# A nanobody at the helical surface of a bacterial cyclase

A phenylalanine stood out on the surface of the target, a bacterial cyclase, offering an aromatic ring among the small alanines and glycines of the neighbouring helices. Those helices, together with a loop carrying proline and aspartate, formed the site for a 122-residue nanobody. The complexes described here were computed models, and every binding outcome was a prediction drawn from them, not a measurement.

Target sequence: MPFVVRIEHSVPSFEKWKQAFDGDPADRKGSGVRRYQILRPQDDPNYVMIDLEFDTAGDAERFLRALERIWSGAGKAFMHNARARVAARVEAKEL

Starting nanobody: QVQLQESGGGLVQAGGSLRLSCAKSGRGFRIRVMGWFRQAPGKEREFVAAIMWNNGFTNYADSVKGRFTILRDKGMNTAYLQMNSLEPEDTAVYYCAALARNLRTKEFEEFWGQGTQVTVSS

Backbone model:
């Protein structure tokens, strides 16, 4: 899965944010997301970092456009100040 | 084509209640989010409430928290806005909005109803 959409933003309540995330408005599986992880900085529990993995750059880019539409429309009620970008996976190794 | 039809608006005295409905009709789209917005005369349209279609999670504007409740009936493709303890400041045209995914193209589209008037008198 060589492409990642990386999303970062503050969350006033992680628990409330997680319920919205689990509502899956972008249809992660139907959009080609193969795996995702959610991280919280140890020094800032009101912040989230999400990596969503895709097989192709095209699927990743379409998913990012879908998120932007959700954030600008009715889904805006559930998102605050998100930063998002598509990245290529350069290396992943188990040591 | 997808259409959203609002109903349930009207005139009510302060302290009263109304229930708005918004029914989605048409094929080819799957609802992901439904919500309500309102616009009072001379003001900009503002968010009221929204519901995630899949898990029912809700969010509300601060001005309506504790007084308004958004609900959904997935089988009827309908959202409801229960409005209690209405105040004259709630007077506005209420618009339903839906974010839906085109089942053929997989693209997302936003749909809006024509609006329903709510008038709250003193």
């Amino acid at each position: 899965m060589p492409f990642v959409v990386r999303i970062e933003h503050s969350v006033p309540s992680f628990e409330k944010w997680k319920q919205a995330f689990d509502g899956d408005p972008a249809d992660r599986k139907g959009s080609g997301v193969r795996r995702y992880q959610i991280l919280r900085p140890q020094d800032d529990p009101n912040y989230v970092m999400i990596d969503l993995e895709f097989d192709t750059a095209g699927d990743a880019e379409r998913f990012l456009r879908a998120l932007e539409r959700i954030w600008s429309g009715a889904g805006k009620a559930f998102m605050h100040n998100a930063r998002a970008r598509v990245a290529a996976r350069v290396e992943a190794k188990e040591l | 084509q997808v259409q959203l039809q609002e109903s349930g608006g009207g005139l009510v005295q302060a302290g009263g209640s109304l229930r708005l409905s918004c029914a989605k009709s048409g094929r080819g789209f799957r609802i992901r989010v439904m919500g309500w917005f309102r616009q009072a005369p001379g003001k900009e349209r503002e968010f009221v409430a929204a519901i995630m279609w899949n898990n029912g999670f809700t969010n509300y504007a601060d001005s309506v928290k504790g007084r308004f409740t958004i609900l959904r009936d997935k089988g009827m493709n309908t959202a409801y806005l229960q409005m209690n303890s209405l105040e004259p400041e709630d007077t506005a045209v209420y618009y339903c909005a839906a974010l839906a995914r085109n089942l053929r193209t997989k693209e997302f589209e936003e749909f809006w109803g024509q609006g329903t008037q709510v008038t709250v008198s003193s």

Numbering runs sequentially along each chain and follows no antibody scheme. The phenylalanine, target Phe78, lay against Ala50, Met52, Phe57 and Asn59 of the nanobody's second binding loop, CDR2. From CDR1, Arg32 reached the target loop around Pro25, while Val33 met target Ala74. From CDR3, Arg101 formed a salt bridge with target Asp27, and Leu99 rested against target Ile70.

## 1. F57W

The CDR2 replacement F57W was expected to reduce affinity relative to the starting design. Phe57 had lain across target Lys16, Gln19, Ala20 and Phe78, whereas tryptophan kept only Gln19 and Ala20. The larger ring probably could not settle against both target helices at once.

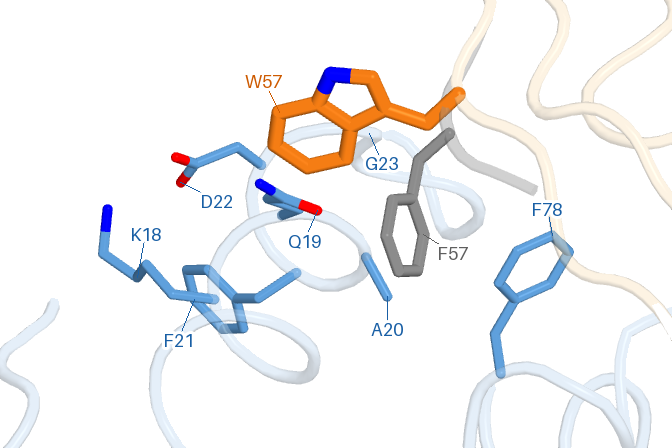
F57W beside target Gln19, Ala20, Gly23 and Phe78, with the old side chain in gray, the new one in orange and target residues in blue. The close-ups each come from a single predicted structure, whose polar contacts are dashed; the text goes by what most predictions agree on, which may be fewer bonds.

## 2. T58H

T58H, also in CDR2, was predicted to be tolerated without benefit, and the starting design was kept. Threonine and histidine alike only grazed target Phe78. Elsewhere, binder Glu107 gained a salt bridge to target Arg62, while binder Asn59 lost its hydrogen bond to target Lys16. Position 58 itself seemed peripheral to recognition.

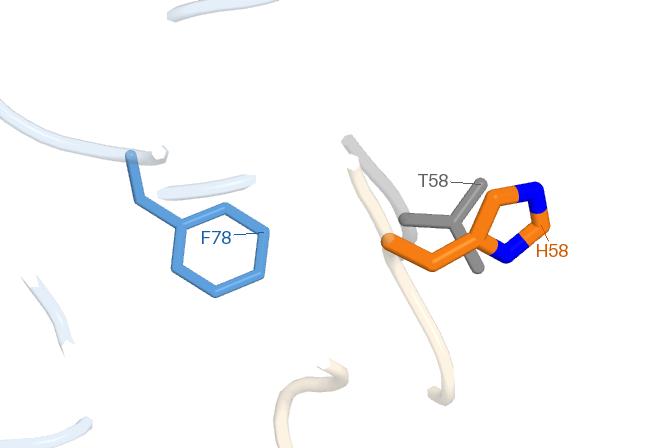
T58H next to target Phe78.

## 3. F57Y

The F57Y variant was predicted to bind about as tightly as the starting design and was not adopted. Tyrosine preserved the ring's contacts with target Lys16, Gln19, Ala20 and Phe78, suggesting that the site had room for a hydroxyl. Target Lys16 lost its hydrogen bond with binder Asn59, but also no longer lay near the like charge of binder Lys65.

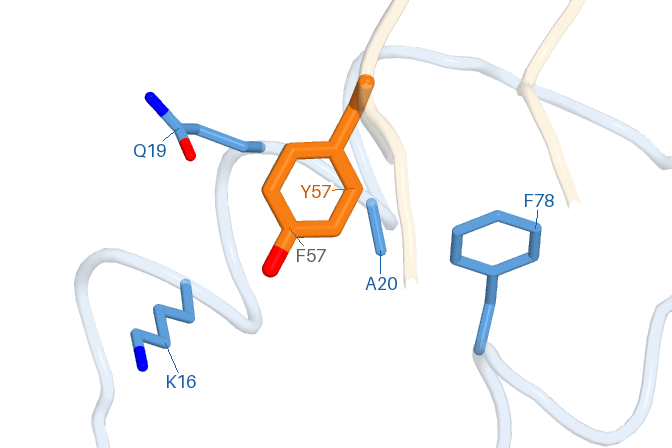
F57Y with target Lys16, Gln19, Ala20 and Phe78.

## 4. R32H and N55V

Together, R32H in CDR1 and N55V in CDR2 were predicted to be severely damaging. Arg32 had hydrogen-bonded to the backbone of target Asp24 and Pro25, and Asn55 to that of target Gln19. The variant could not be placed reliably on the target, so its contacts were unknown. Histidine's shorter reach and valine's lack of a polar group were both plausible causes.

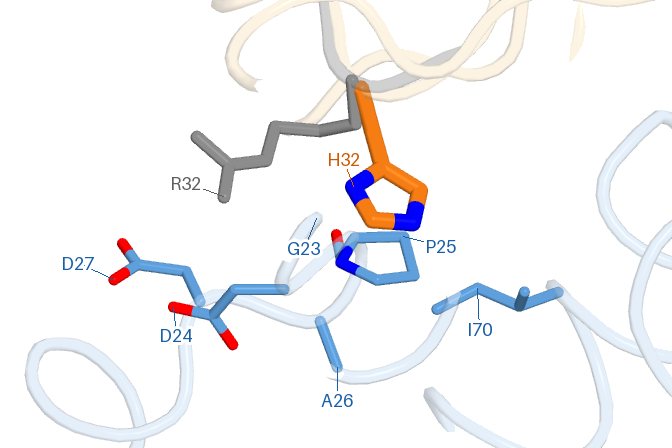
R32H near target Asp24, Pro25 and Asp27, with the variant overlaid on the earlier design's pose.

## 5. F57D

With F57D, the nanobody was expected to be a far weaker binder, and no dependable model of its complex emerged. Aspartate removed the ring that had covered target Ala20 and Phe78. A short carboxylate is costly to strip of water, and it probably suited this largely nonpolar patch poorly, even with target Lys16 nearby.

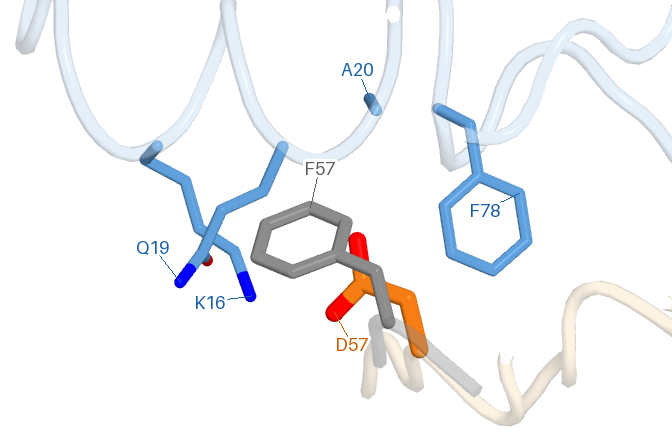
F57D with target Lys16, Gln19, Ala20 and Phe78.

## 6. F57S and R101N

A variant combining F57S in CDR2 with R101N in CDR3 was predicted to bind more weakly. Serine only brushed the surface that the ring had covered. Asn101 hydrogen-bonded to target Asp27 but lacked arginine's salt bridge and its hydrogen bonds to target Gly30 and Ser31. Binder Arg32 took up a salt bridge with Asp27, which may have cushioned the loss. Neither replacement could be blamed alone.

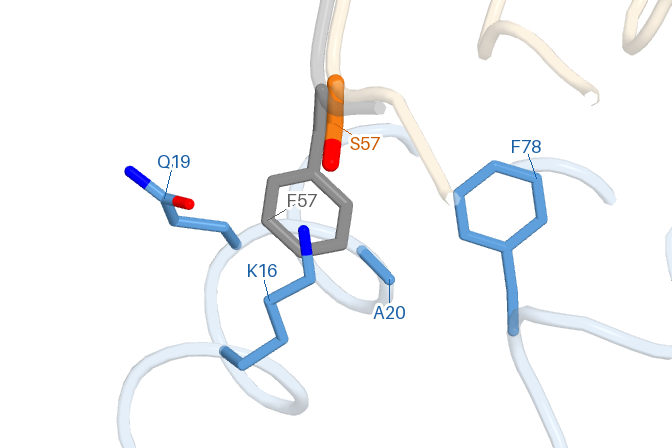
F57S facing target Lys16, Gln19, Ala20 and Phe78.

## 7. R101E and E110Y

The CDR3 pair R101E and E110Y was expected to reduce affinity greatly, and the variant had no trustworthy bound arrangement. Glutamate put a negative charge where arginine had paired with target Asp27, making repulsion a likely contributor. However, tyrosine also displaced Glu110, which had touched target Gly73 and hydrogen-bonded to the backbone of Ala74, so the effects could not be separated.

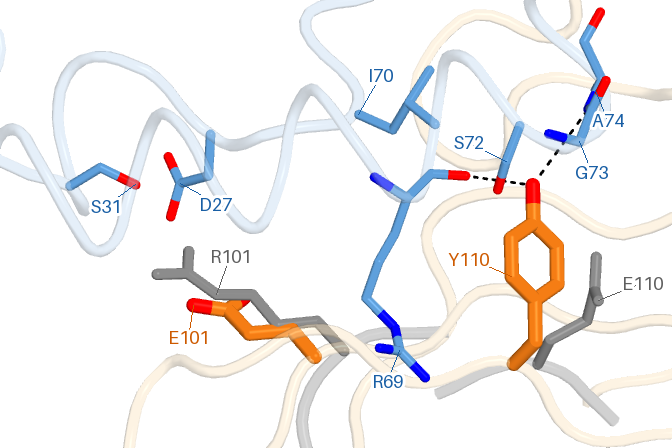
R101E and E110Y with target Asp27, Ser31, Arg69, Gly73 and Ala74.

## 8. N59D and E109N

N59D in CDR2, made with E109N in CDR3, was predicted to be damaging. Asp59 formed a salt bridge with target Lys16 and stayed against Phe78, but gave up asparagine's hydrogen bond to the backbone of target Ala77. Binder residue 109 skimmed target Arg69 before and after. Losing the amide's hydrogen-bond donor at 59 may have outweighed the new charge pair, although a cost from E109N could not be excluded.

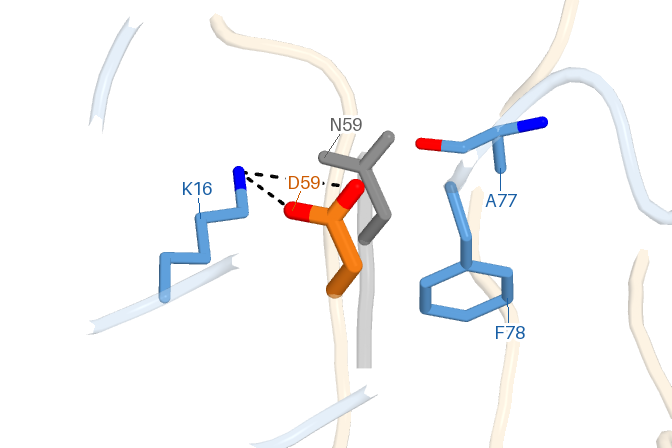
N59D beside target Lys16, Ala77 and Phe78.

## 9. A50K and N59F

The variant carrying A50K and N59F, both in CDR2, was expected to be a weaker binder. Both positions lost their hold on target Phe78: Lys50 made only glancing contact with target Gly75, and Phe59 lay against target Gln19 and Ala20. Binder Met52 also left Phe78, and binder Asn55 lost its hydrogen bond to Gln19. The larger side chains appeared to have disturbed the fit of the whole loop.

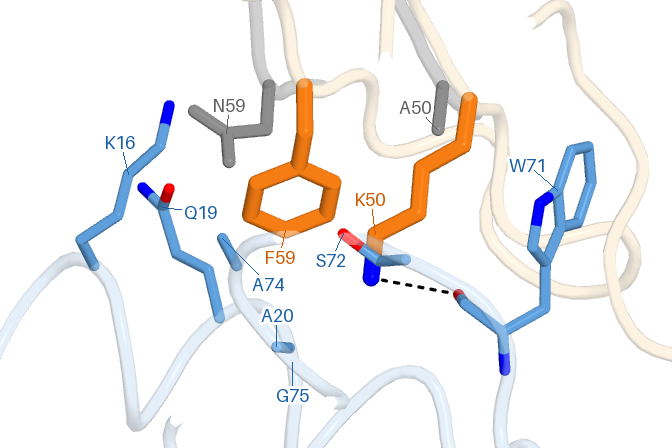
A50K and N59F among target Lys16, Gln19, Ala20, Ala74 and Gly75.

## 10. A50L

A50L was expected to leave affinity essentially unchanged, so the starting sequence remained the best design so far. Leucine retained contact with target Phe78 and extended to Ala74. Meanwhile, binder Asn59 and Glu110 lost their hydrogen bonds to the target backbone at Ala77 and Ala74, respectively. The added nonpolar contact may simply have offset those losses.

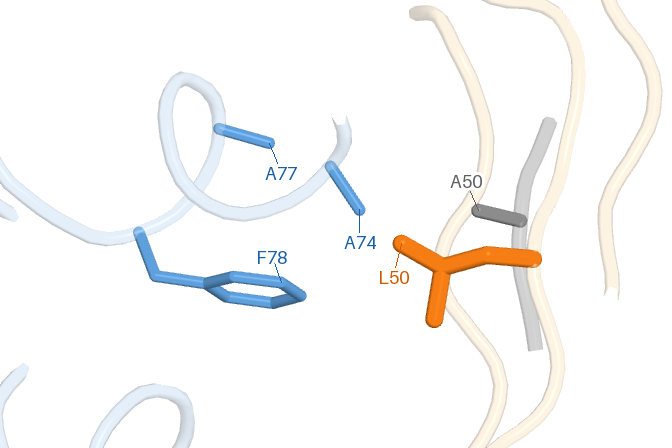
A50L with target Ala74, Ala77 and Phe78.

## 11. V33I

The CDR1 replacement V33I was expected to enhance affinity, and this variant became the best design so far. Valine had contacted target Ala74 alone, while isoleucine also reached Pro25 and Phe78. The extra carbon apparently filled space between the target's loop and helix, joining their nonpolar surfaces. The gain came despite the loss of the hydrogen bond between binder Asn59 and target Lys16.

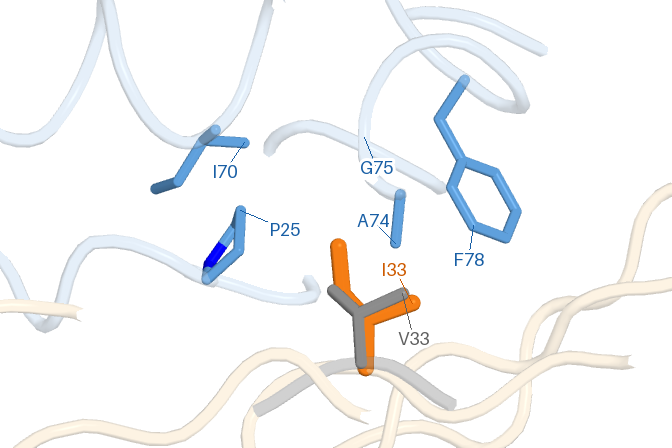
V33I with target Pro25, Ile70, Ala74 and Phe78.

## 12. N55S and F57Y

Added to the Ile33 design, N55S and F57Y were predicted to be highly damaging. The modelled complex was too uncertain for its contacts to be read. Because tyrosine had been tolerated in the starting design, suspicion fell on serine, which may have been too short to reproduce the hydrogen bond from Asn55 to the backbone of target Gln19.

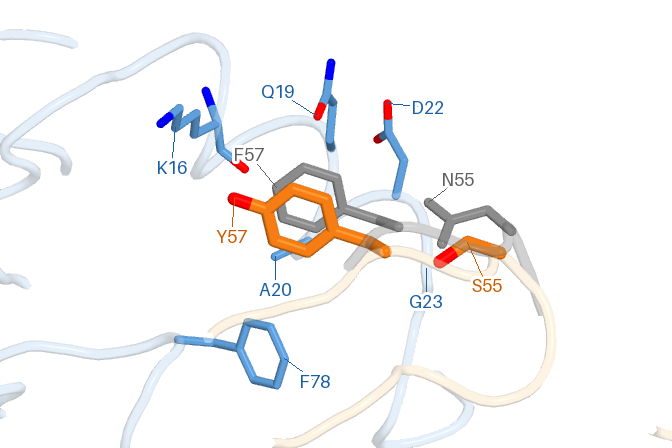
N55S and F57Y near target Lys16, Gln19, Ala20, Gly23 and Phe78.

## 13. F57Y in the Ile33 design

F57Y alone was predicted to be neutral in the Ile33 design, and Phe57 was retained. Tyrosine again covered target Lys16, Gln19, Ala20 and Phe78, while binder Asn59 added a contact with target Ala77. This pointed to N55S, alone or in combination with tyrosine, as the source of the preceding variant's large predicted loss.

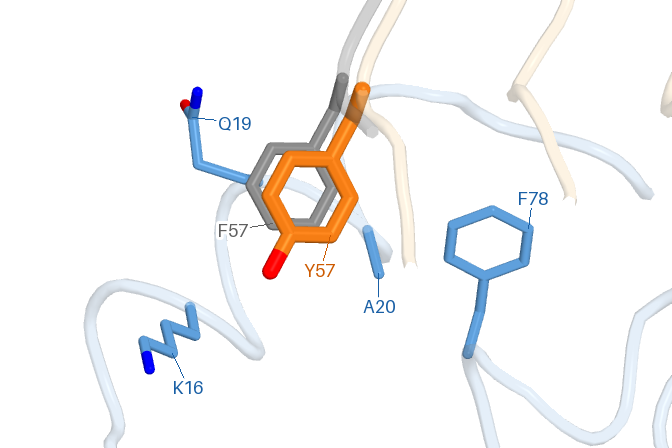
F57Y alongside target Lys16, Gln19, Ala20 and Phe78.

## 14. L99I

With L99I in CDR3, the nanobody was predicted to bind more tightly, and Ile99 joined Ile33 in the best design so far. Leucine had rested on target Ile70; isoleucine kept that contact and added Ala74. Since these side chains are isomers, the benefit presumably came from shape, with a branch nearer the backbone fitting the target helix more closely.

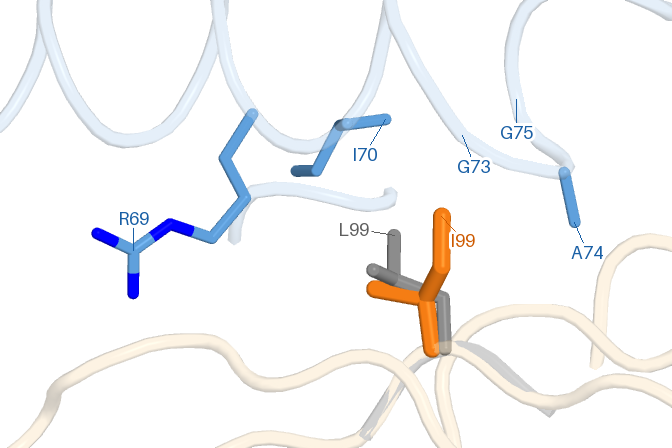
L99I beside target Ile70, Gly73, Ala74 and Gly75.

## 15. R32K and I99S

R32K in CDR1 and I99S in CDR3 were together predicted to be advantageous, and both were carried forward. Lys32 gave up arginine's hydrogen bonds to the backbone of target Asp24 and Pro25, but stayed against Pro25 and formed a salt bridge with Asp27. Ser99 made only light contact with target Ile70, Ala74 and Gly75.

Elsewhere, binder Arg101 and Phe108 gained close contact with Asp27, and framework Phe37 with target Lys76, although Arg101 lost its hydrogen bond to target Ser31. Closer engagement of Asp27 may have outweighed the reduced packing at 99, but neither replacement was tested alone.

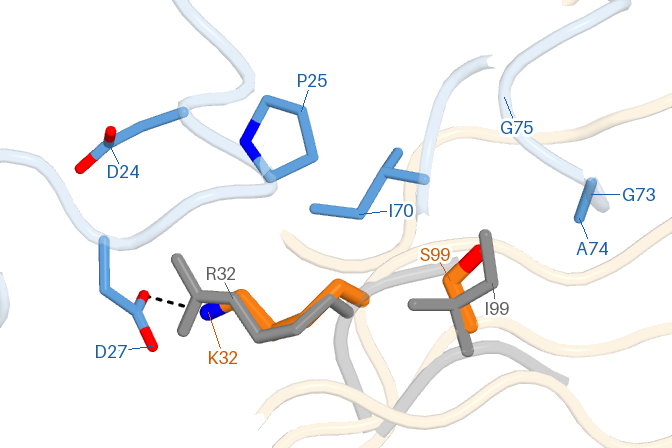
R32K and I99S with target Asp24, Pro25, Asp27, Ile70 and Ala74.

## 16. S99G

S99G was expected to reduce affinity sharply, so Ser99 stayed. Glycine made no persistent contact with the target, and binder Ile33, Phe37 and Phe108 lost their respective contacts with target Pro25, Lys76 and Ala26, although binder Lys32 and Arg101 gained some around the target loop. Serine's own faint contacts hardly explained so large an effect. Glycine may instead have made CDR3 too flexible to hold its binding shape.

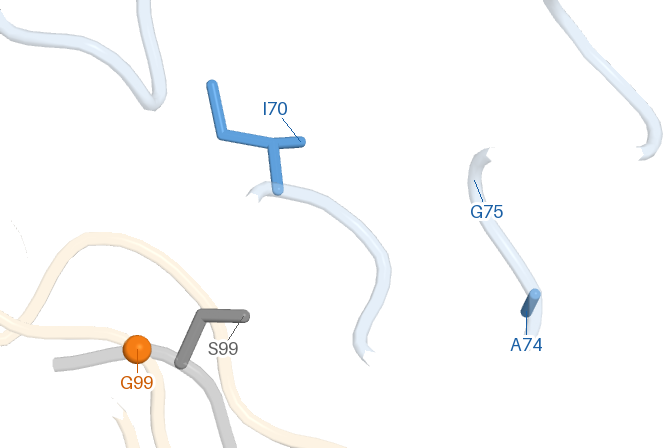
S99G near target Ile70, Ala74 and Gly75.

## 17. I51V

The CDR2 replacement I51V was predicted to be tolerated, but offered no gain and was not kept. Both isoleucine and valine lay at the very edge of contact with target Phe78, so shortening the side chain probably took little from the interface.

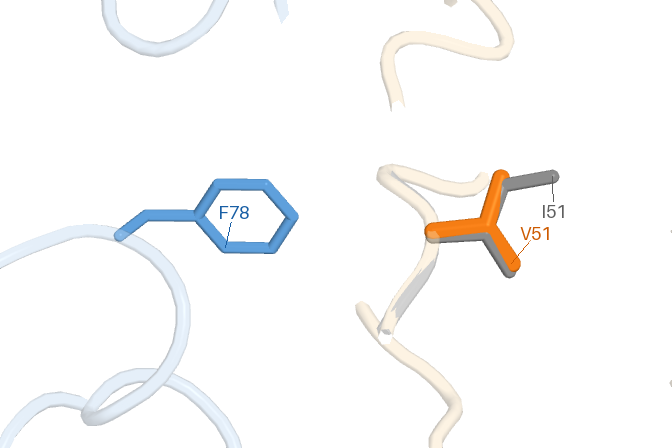
I51V next to target Phe78.

## The resulting design and the preferences of the site

The best design overall was variant 15: QVQLQESGGGLVQAGGSLRLSCAKSGRGFRIKIMGWFRQAPGKEREFVAAIMWNNGFTNYADSVKGRFTILRDKGMNTAYLQMNSLEPEDTAVYYCAASARNLRTKEFEEFWGQGTQVTVSS

It differed from the start by R32K, V33I and L99S. It was expected to be a far stronger binder than the starting nanobody, and its interface was modelled with confidence.

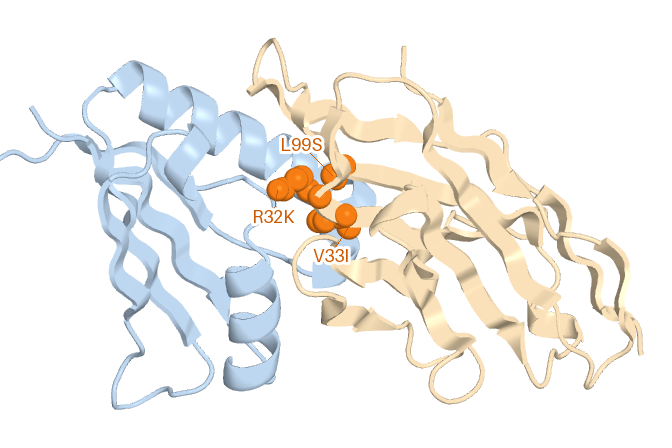
The whole final complex, with the target in pale blue, the binder in pale orange and the side chains that differ from the start as orange spheres.

Around target Phe78, the predictions favored nonpolar side chains of well-matched size. Binder Ile33 linked that ring to target Pro25 and Ala74, with binder Ala50 and Met52 completing the patch. Phenylalanine or tyrosine served at position 57, where tryptophan and especially aspartate were disfavored. The best design also kept the amides of Asn55 and Asn59, which bonded to the target backbone, and every variant that replaced either fared worse, though always with a second replacement present.

Near target Asp27, the favored design offered positive charge through Lys32 and Arg101, while Phe108 and Glu110 held the adjacent target helix. At position 99, isoleucine was preferred to leucine, and serine did well in company with Lys32. The replacements tried at 51 and 58 made little difference. The predictions argued against glycine at 99 and, on the less direct evidence of paired replacements, against removing or reversing the charge at 101 or crowding positions 50 and 59 with large side chains.